# Interface changes in a minibinder to a Streptomyces anti-sigma factor antagonist

The binder covered a largely helical surface of an anti-sigma factor antagonist from an unclassified Streptomyces, where exposed aliphatic side chains lay beside polar and basic ones. All structures and effects on binding described here were computed from predicted complexes, and none was measured.

Target sequence (possibly a single domain): MAKKETKGTDQAVQAGLLSVVTTVDAGIRVVSPTGEIDQQTSEPLRQALDATAPPGPRVVADMSGVSFMDSTGINILIAAHRDLAEAGGWLRLAAPTGPVLHTIRLVGIDTVIDCHDTLRQALNT

Starting binder, 63 residues: SDEEEYLEFLLQLYFQMVIDFRLLLAENGGKLSEEDVEIYMKILEKIRKRIEKAIEKMEEEDD

Predicted starting complex, target first:
């Protein structure tokens, strides 16, 4: 019973099967979705990637907790890439795994948005 | 087969991306930037090439 009440469930923005945690590393916004990204779950991710959100328009999306992503997720990433660039920043992707990495490579989103194998690599570019 | 399932996945993704692109054009009054158009065209081309390769691989296995 006690292990089901972890502090993690109180710290995230959640919509259905997706929760999003935002942290800051040296002025870079680290947006960490966990779960599945689709039309029904995507709003917390869209809001976390908003180009006007603090601390600024430099964003790493840590994809390591994302287990599924459809075309809705692809479109959100493309729009965020554009909006962040227009605001003078950038979007980078970090650590996609499994079927999400396969989709990113298949679609070629990694030729449009900088994609790194680890969060550390995405932060250090 | 795994190749048939992969081909079905690719086709579904391709058509969903086409639909998404058309909806984005409609929402923006047909005024997407050249950059946005190029991004979607690159995505569609890459998926299309993967579809072609999957079909070729299935044809080789049938021989």
């Amino acid at each position: 019973m006690a292990k089901k009440e972890t502090k993690g469930t109180d710290q995230a923005v959640q919509a259905g099967l997706l929760s999003v945690v935002t942290t800051v590393d040296a002025g870079i916004r680290v947006v960490s979705p966990t779960g599945e990204i689709d039309q029904q779950t995507s709003e917390p991710l869209r809001q976390a990637l908003d180009a006007t959100a603090p601390p600024g328009p430099r964003v790493v999306a840590d994809m390591s907790g994302v287990s599924f992503m459809d075309s809705t997720g692809i479109n959100i990433l493309i729009a965020a890439h554009r909006d962040l660039a227009e605001a003078g920043g950038w979007l980078r992707l970090a650590a996609p795994t499994g079927p999400v990495l396969h989709t990113i490579r298949l679609v070629g989103i990694d030729t449009v948005i900088d994609c790194h194998d680890t969060l550390r690599q995405a932060l250090n570019t | 087969s795994d190749e048939e399932e992969y081909l079905e996945f690719l086709l579904q993704l391709y058509f969903q991306m086409v639909i998404d692109f058309r909806l984005l054009l409609a929402e923006n009054g047909g005024k997407l930037s050249e950059e946005d158009v190029e991004i979607y065209m690159k995505i569609l081309e890459k998926i299309r090439k993967r579809i072609e390769k999957a079909i070729e691989k299935m044809e080789e296995e049938d021989d």

Binder helix 1 ran from target L106 to S71 and N75, while helix 2 reached from target R82 across I78 to V107 and L106. Each trial altered the template, meaning the best design up to that point, and was compared with it. All changes were in the binder.

## Trial 1: L10Y/I39K

L10Y/I39K weakened the modelled interaction. In the template, L10 on helix 1 rested on target L106, and I39 on helix 2 lay against target I78 and V112. The variant could not be placed reliably. A charge between two aliphatic residues may have been costly, as may the bulkier tyrosine.

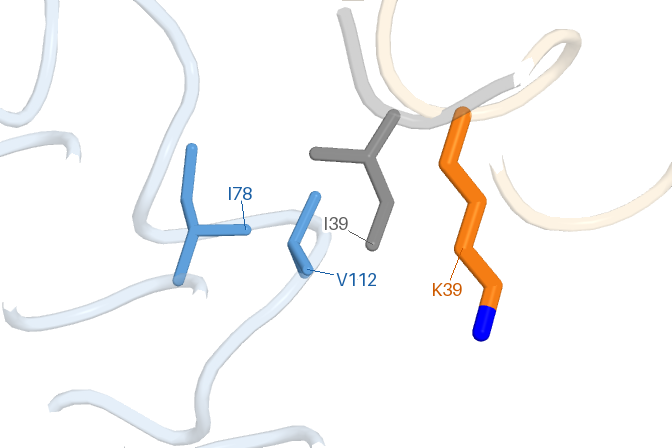
I39K overlaid on the template's pose by target I78 and V112, with the old side chain gray, the new one orange and target residues blue. Each close-up shows one of several predicted models, with close polar atoms joined by dashes; the text counts only contacts that most of the models share.

## Trial 2: D20T

With D20T, the predicted interaction was weaker. D20, on helix 1, had hydrogen-bonded to target S71 and N75, and its replacement left the binding mode uncertain. A single hydroxyl probably could not stand in for a carboxylate accepting bonds from two partners.

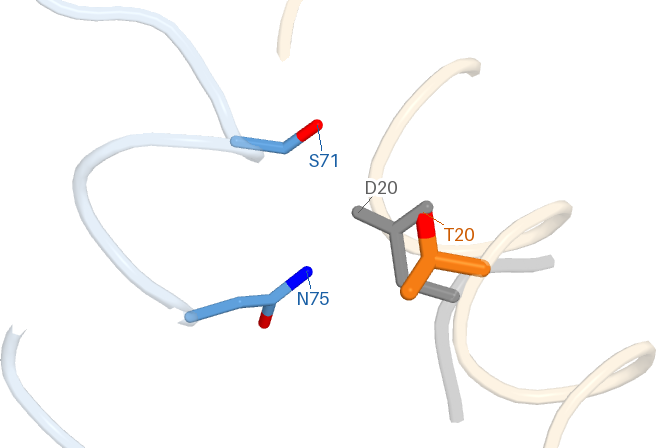
D20T beside target S71 and N75.

## Trial 3: D20N/I43P/R50T

D20N/I43P/R50T lowered the computed strength of the interaction, and no dependable pose emerged. Besides altering the partner of target S71 and N75, it replaced two helix 2 residues, I43 on target V107 and R50 on target L106. Proline tends to break helices, making it a plausible but unisolated cause.

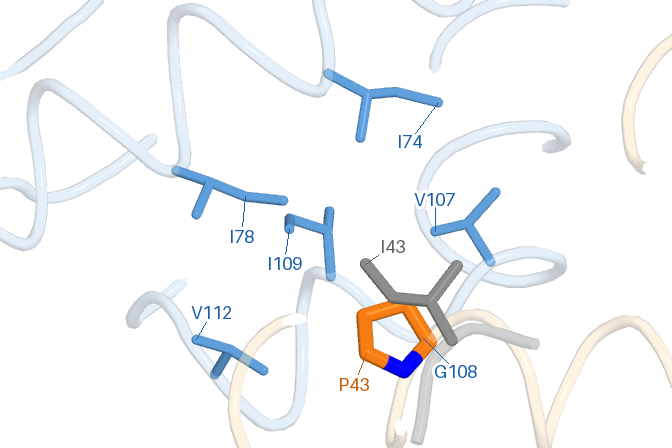
I43P superimposed on the template's pose near target I74, I78, V107, G108, I109 and V112.

## Trial 4: Y40H

The modelled interaction became weaker with Y40H. Y40, on helix 2, had hydrogen-bonded to target N75 while its ring leaned on I78. The shorter histidine, which gave no well-defined complex, may have been unable to do both.

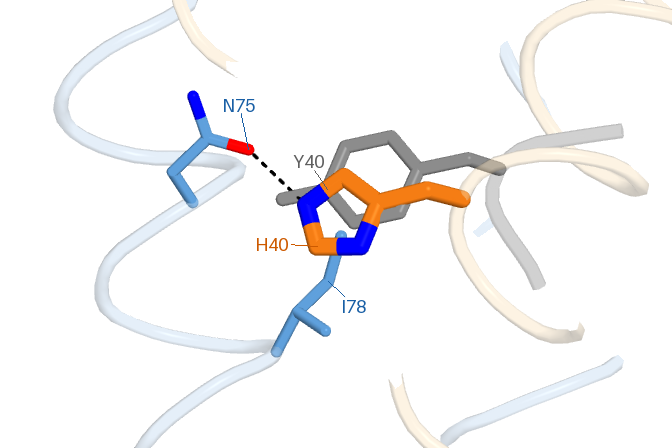
Y40H with target N75 and I78.

## Trial 5: D20W/D36K/I43V

D20W/D36K/I43V gave a weaker predicted interaction and an unresolved pose. Tryptophan removed the carboxylate facing target S71 and N75, and valine shortened the side chain on V107. On helix 2, lysine put a like charge where D36 had formed a salt bridge with target R82. Any of these could have contributed.

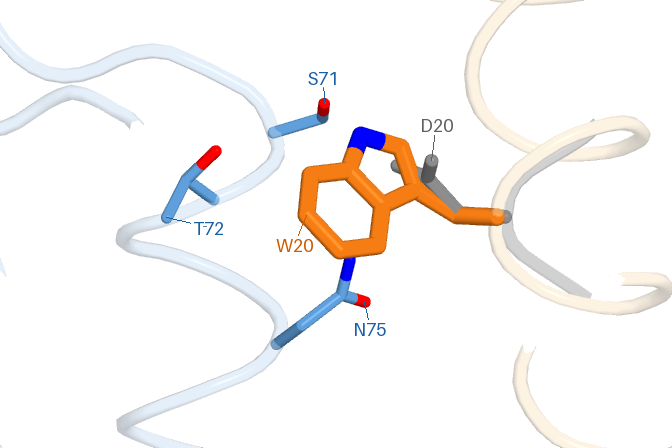
D20W overlaid on the template's pose near target S71, T72 and N75.

## Trial 6: M17Y

M17Y weakened the computed interaction. M17, on helix 1, had nestled against target S71 and I74, whereas the tyrosine variant had no trustworthy placement. The hydroxyl may have been hard to accommodate there, although the contacts did not establish this.

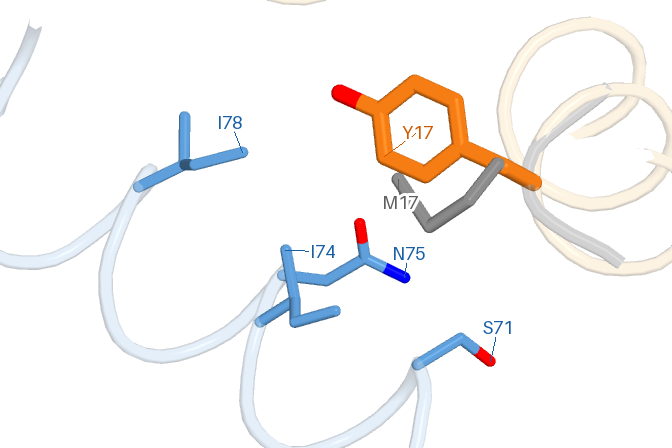
M17Y superimposed on the template's pose beside target S71, I74, N75 and I78.

## Trial 7: F9S/M17F

For F9S/M17F, the modelled interaction was weaker. Serine removed a helix 1 ring that had covered target L106, and phenylalanine replaced the methionine on S71 and I74. With the pose uncertain, the two effects could not be separated.

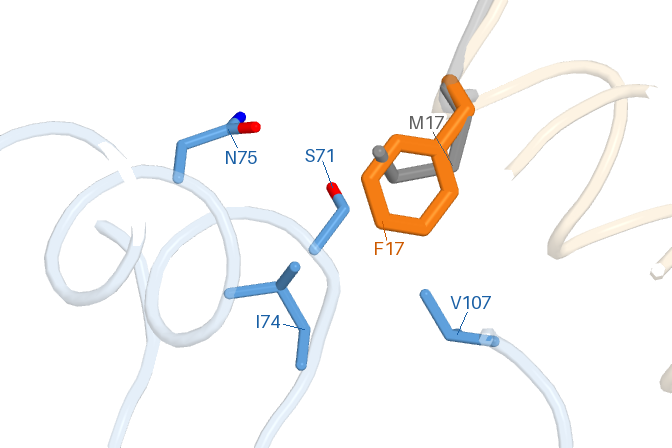
M17F near target S71, I74, N75 and V107.

## Trial 8: L13F/D20L

L13F/D20L reduced the predicted strength of the interaction and left its geometry in doubt. L13, on helix 1, had touched target L106, where a ring might have crowded the fit. Leucine at position 20 could not have kept the hydrogen bonds to target S71 and N75.

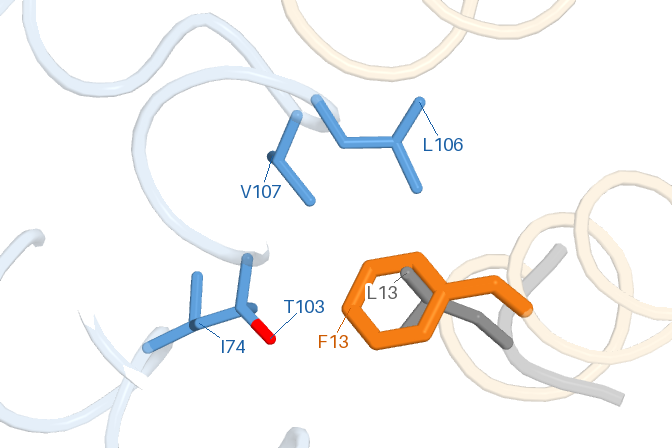
L13F with target I74, T103, L106 and V107.

## Trial 9: I39S/K46L

A weaker modelled interaction followed I39S/K46L, without a credible pose. Serine offered little nonpolar surface to target I78 and V112. Leucine shortened and neutralized the helix 2 side chain that had stretched along target L106, V107 and the loop residue G108. Either loss may have mattered.

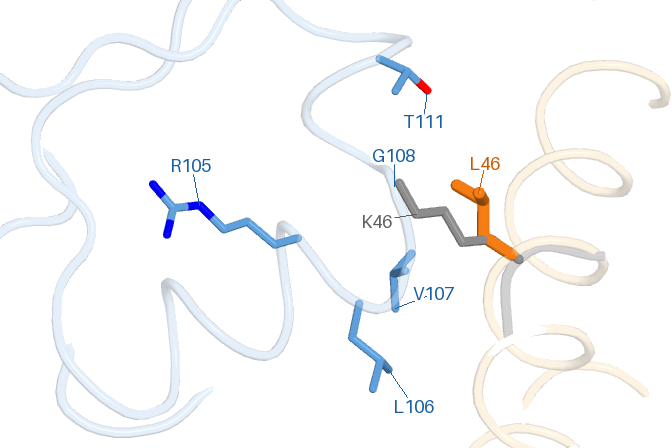
K46L overlaid on the template's pose by target R105, L106, V107, G108 and T111.

## Trial 10: F9I/I43L

F9I/I43L made the computed interaction weaker, with no settled binding mode. Both positions stayed hydrophobic opposite their former partners, target L106 and V107. Shape may have been responsible, but the contacts offered no explanation.

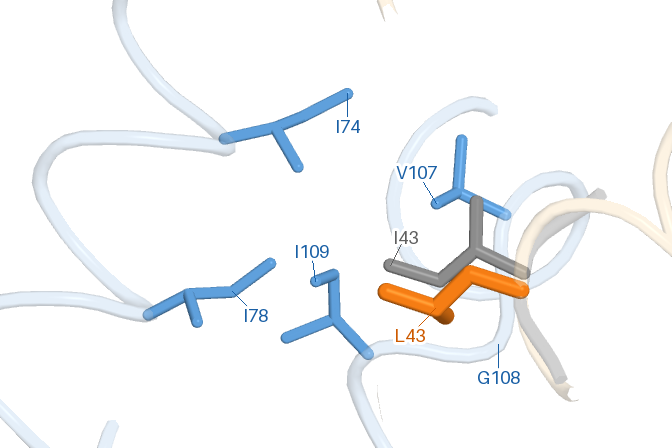
I43L among target I74, I78, V107, G108 and I109.

## Trial 11: F9Q

F9Q alone weakened the predicted interaction, and the variant was not placed with confidence. Exchanging the ring on target L106 for a polar amide presumably cost hydrophobic contact that this template relied on.

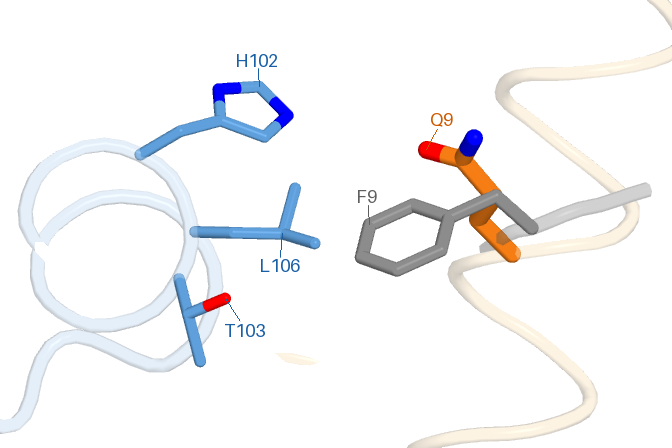
F9Q near target H102, T103 and L106.

## Trial 12: M17S/Y40F

The modelled interaction weakened with M17S/Y40F, and the pose was unreliable. Serine removed most of the bulk facing target S71 and I74. Phenylalanine kept a ring for target I78 but lacked the hydroxyl that had bonded to N75. Their separate costs were unknown.

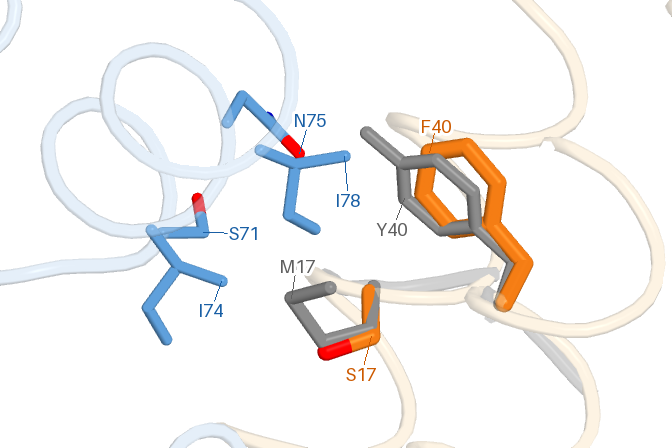
M17S/Y40F superimposed on the template's pose with target S71, I74, N75 and I78.

## Trial 13: K46R

K46R made the modelled interaction much stronger, and the variant became the template. Lysine had only lain against target L106, V107 and G108. Arginine kept the contacts with V107 and G108 and added hydrogen bonds to the backbone of target R105 and L106. Its guanidinium, with several donors, probably suited the carbonyls exposed where that helix ends. Binder Y6, on helix 1, also gained a hydrogen bond to target H102.

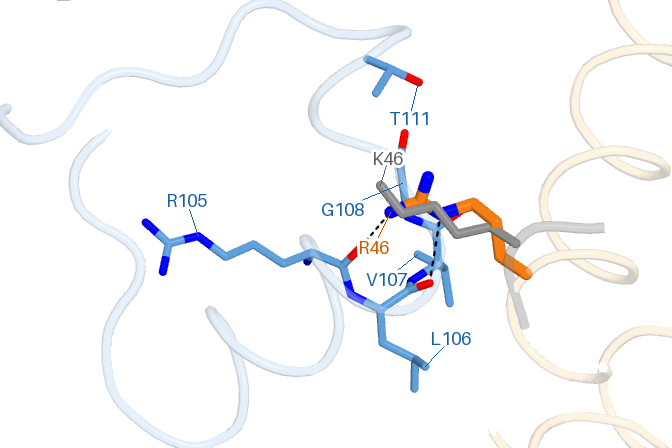
K46R beside target R105, L106, V107, G108 and T111.

## Trial 14: M17A

With M17A, the predicted interaction was far weaker. No reliable pose remained, even with R46 present. A methyl group probably left empty the space that methionine had filled against target S71 and I74.

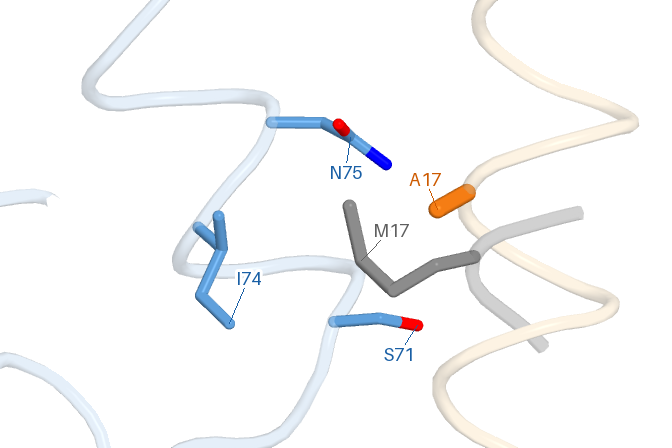
M17A with target S71, I74 and N75.

## Trial 15: M17F/D36M/R50A

M17F/D36M/R50A strengthened the computed interaction, and all three changes entered the template. F17 kept methionine's contacts with target S71 and I74. M36 gave up the salt bridge but still lay against target R82 and now reached I78, perhaps extending the hydrophobic contact. A50 only grazed target L106.

No single change could be credited, but neither the salt bridge nor R50 was indispensable here. M17F had also appeared in trial 7, suggesting that the earlier loss reflected F9S or the different template.

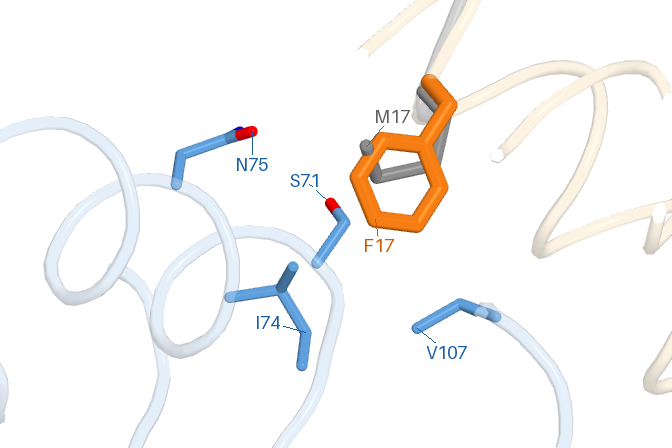
M17F against target S71, I74, N75 and V107.

## Trial 16: Y6F/D20G/R46A

Y6F/D20G/R46A greatly weakened the modelled interaction. F6 lost steady contact with the target, including the hydrogen bond to H102. G20 lost the bonds to target S71 and N75 and merely brushed the latter. A46 touched only target V107, without arginine's backbone bonds. Removing three polar anchors together probably explained the size of the drop, although their shares were unresolved.

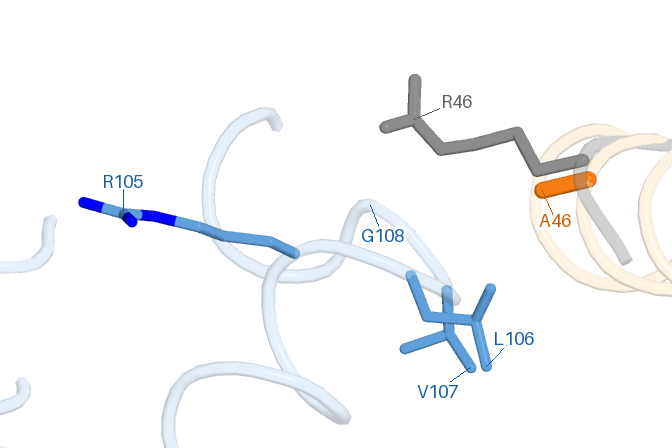
R46A near target R105, L106, V107 and G108.

## Trial 17: K42N/I43M

The predicted interaction grew stronger with K42N/I43M, and both changes were kept. On helix 2, K42 had made no lasting target contact, and N42 only skimmed target V107. M43 retained the contact with V107 and added one with I78. A long, unbranched side chain may have spanned them better, although M43 was not tested alone, and the earlier proline, valine and leucine had been tried with other changes on a different template.

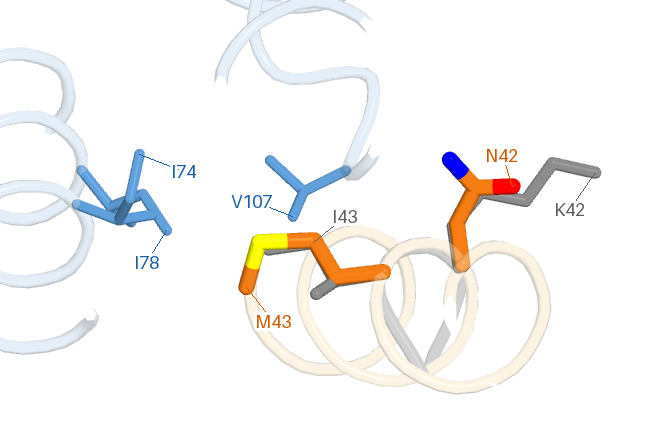
K42N/I43M with target I74, I78 and V107.

## The resulting design

The best design overall carried M17F/D36M/K42N/I43M/K46R/R50A. Its modelled interaction was far stronger than the starting binder's, and its interface was predicted with confidence.

Final sequence: SDEEEYLEFLLQLYFQFVIDFRLLLAENGGKLSEEMVEIYMNMLERIRKAIEKAIEKMEEEDD

In this complex, binder L13 and Q16 lay against target S71, and binder E35 hydrogen-bonded to target H81. R46 kept its backbone bond to target R105, while F9 was no longer among the main contacts.

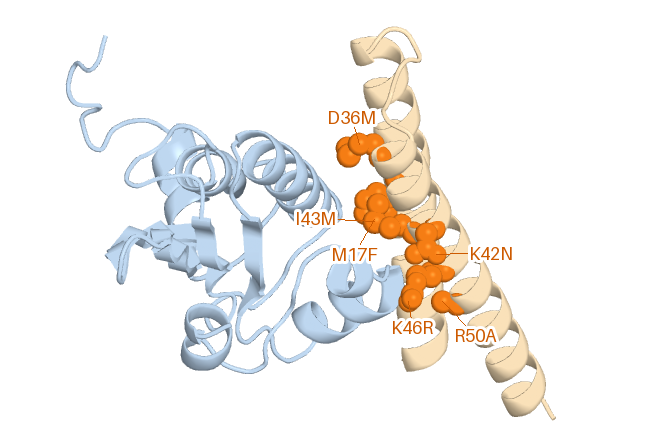
The whole final complex, with the target pale blue, the binder pale orange and side chains that differ from the start as orange spheres.

## What the predictions favored

The predictions favored a hydrophobic center held by polar anchors. Arginine at binder position 46, bonding to the target backbone at R105, gave the only gain traced to one change. Aspartate at 20 suited target S71 and N75, and tyrosine at 40 suited N75 and I78. Tyrosine at 6 engaged target H102, although its contribution was not isolated.

The center favored methionine or phenylalanine at binder position 17 against target I74, and aliphatic side chains at 36, 39, 43 and 47 across target I78, V107 and V112. Methionine at 36 and 43 was supported only in combination with other changes, and leucine at 10 covered target L106.

Single changes argued against alanine or tyrosine at binder position 17, threonine at 20, histidine at 40 and, on the starting template, glutamine at 9. Combined changes also cautioned against other replacements of D20, polar residues at 39, proline at 43, lysine facing target R82 and shorter side chains at 46.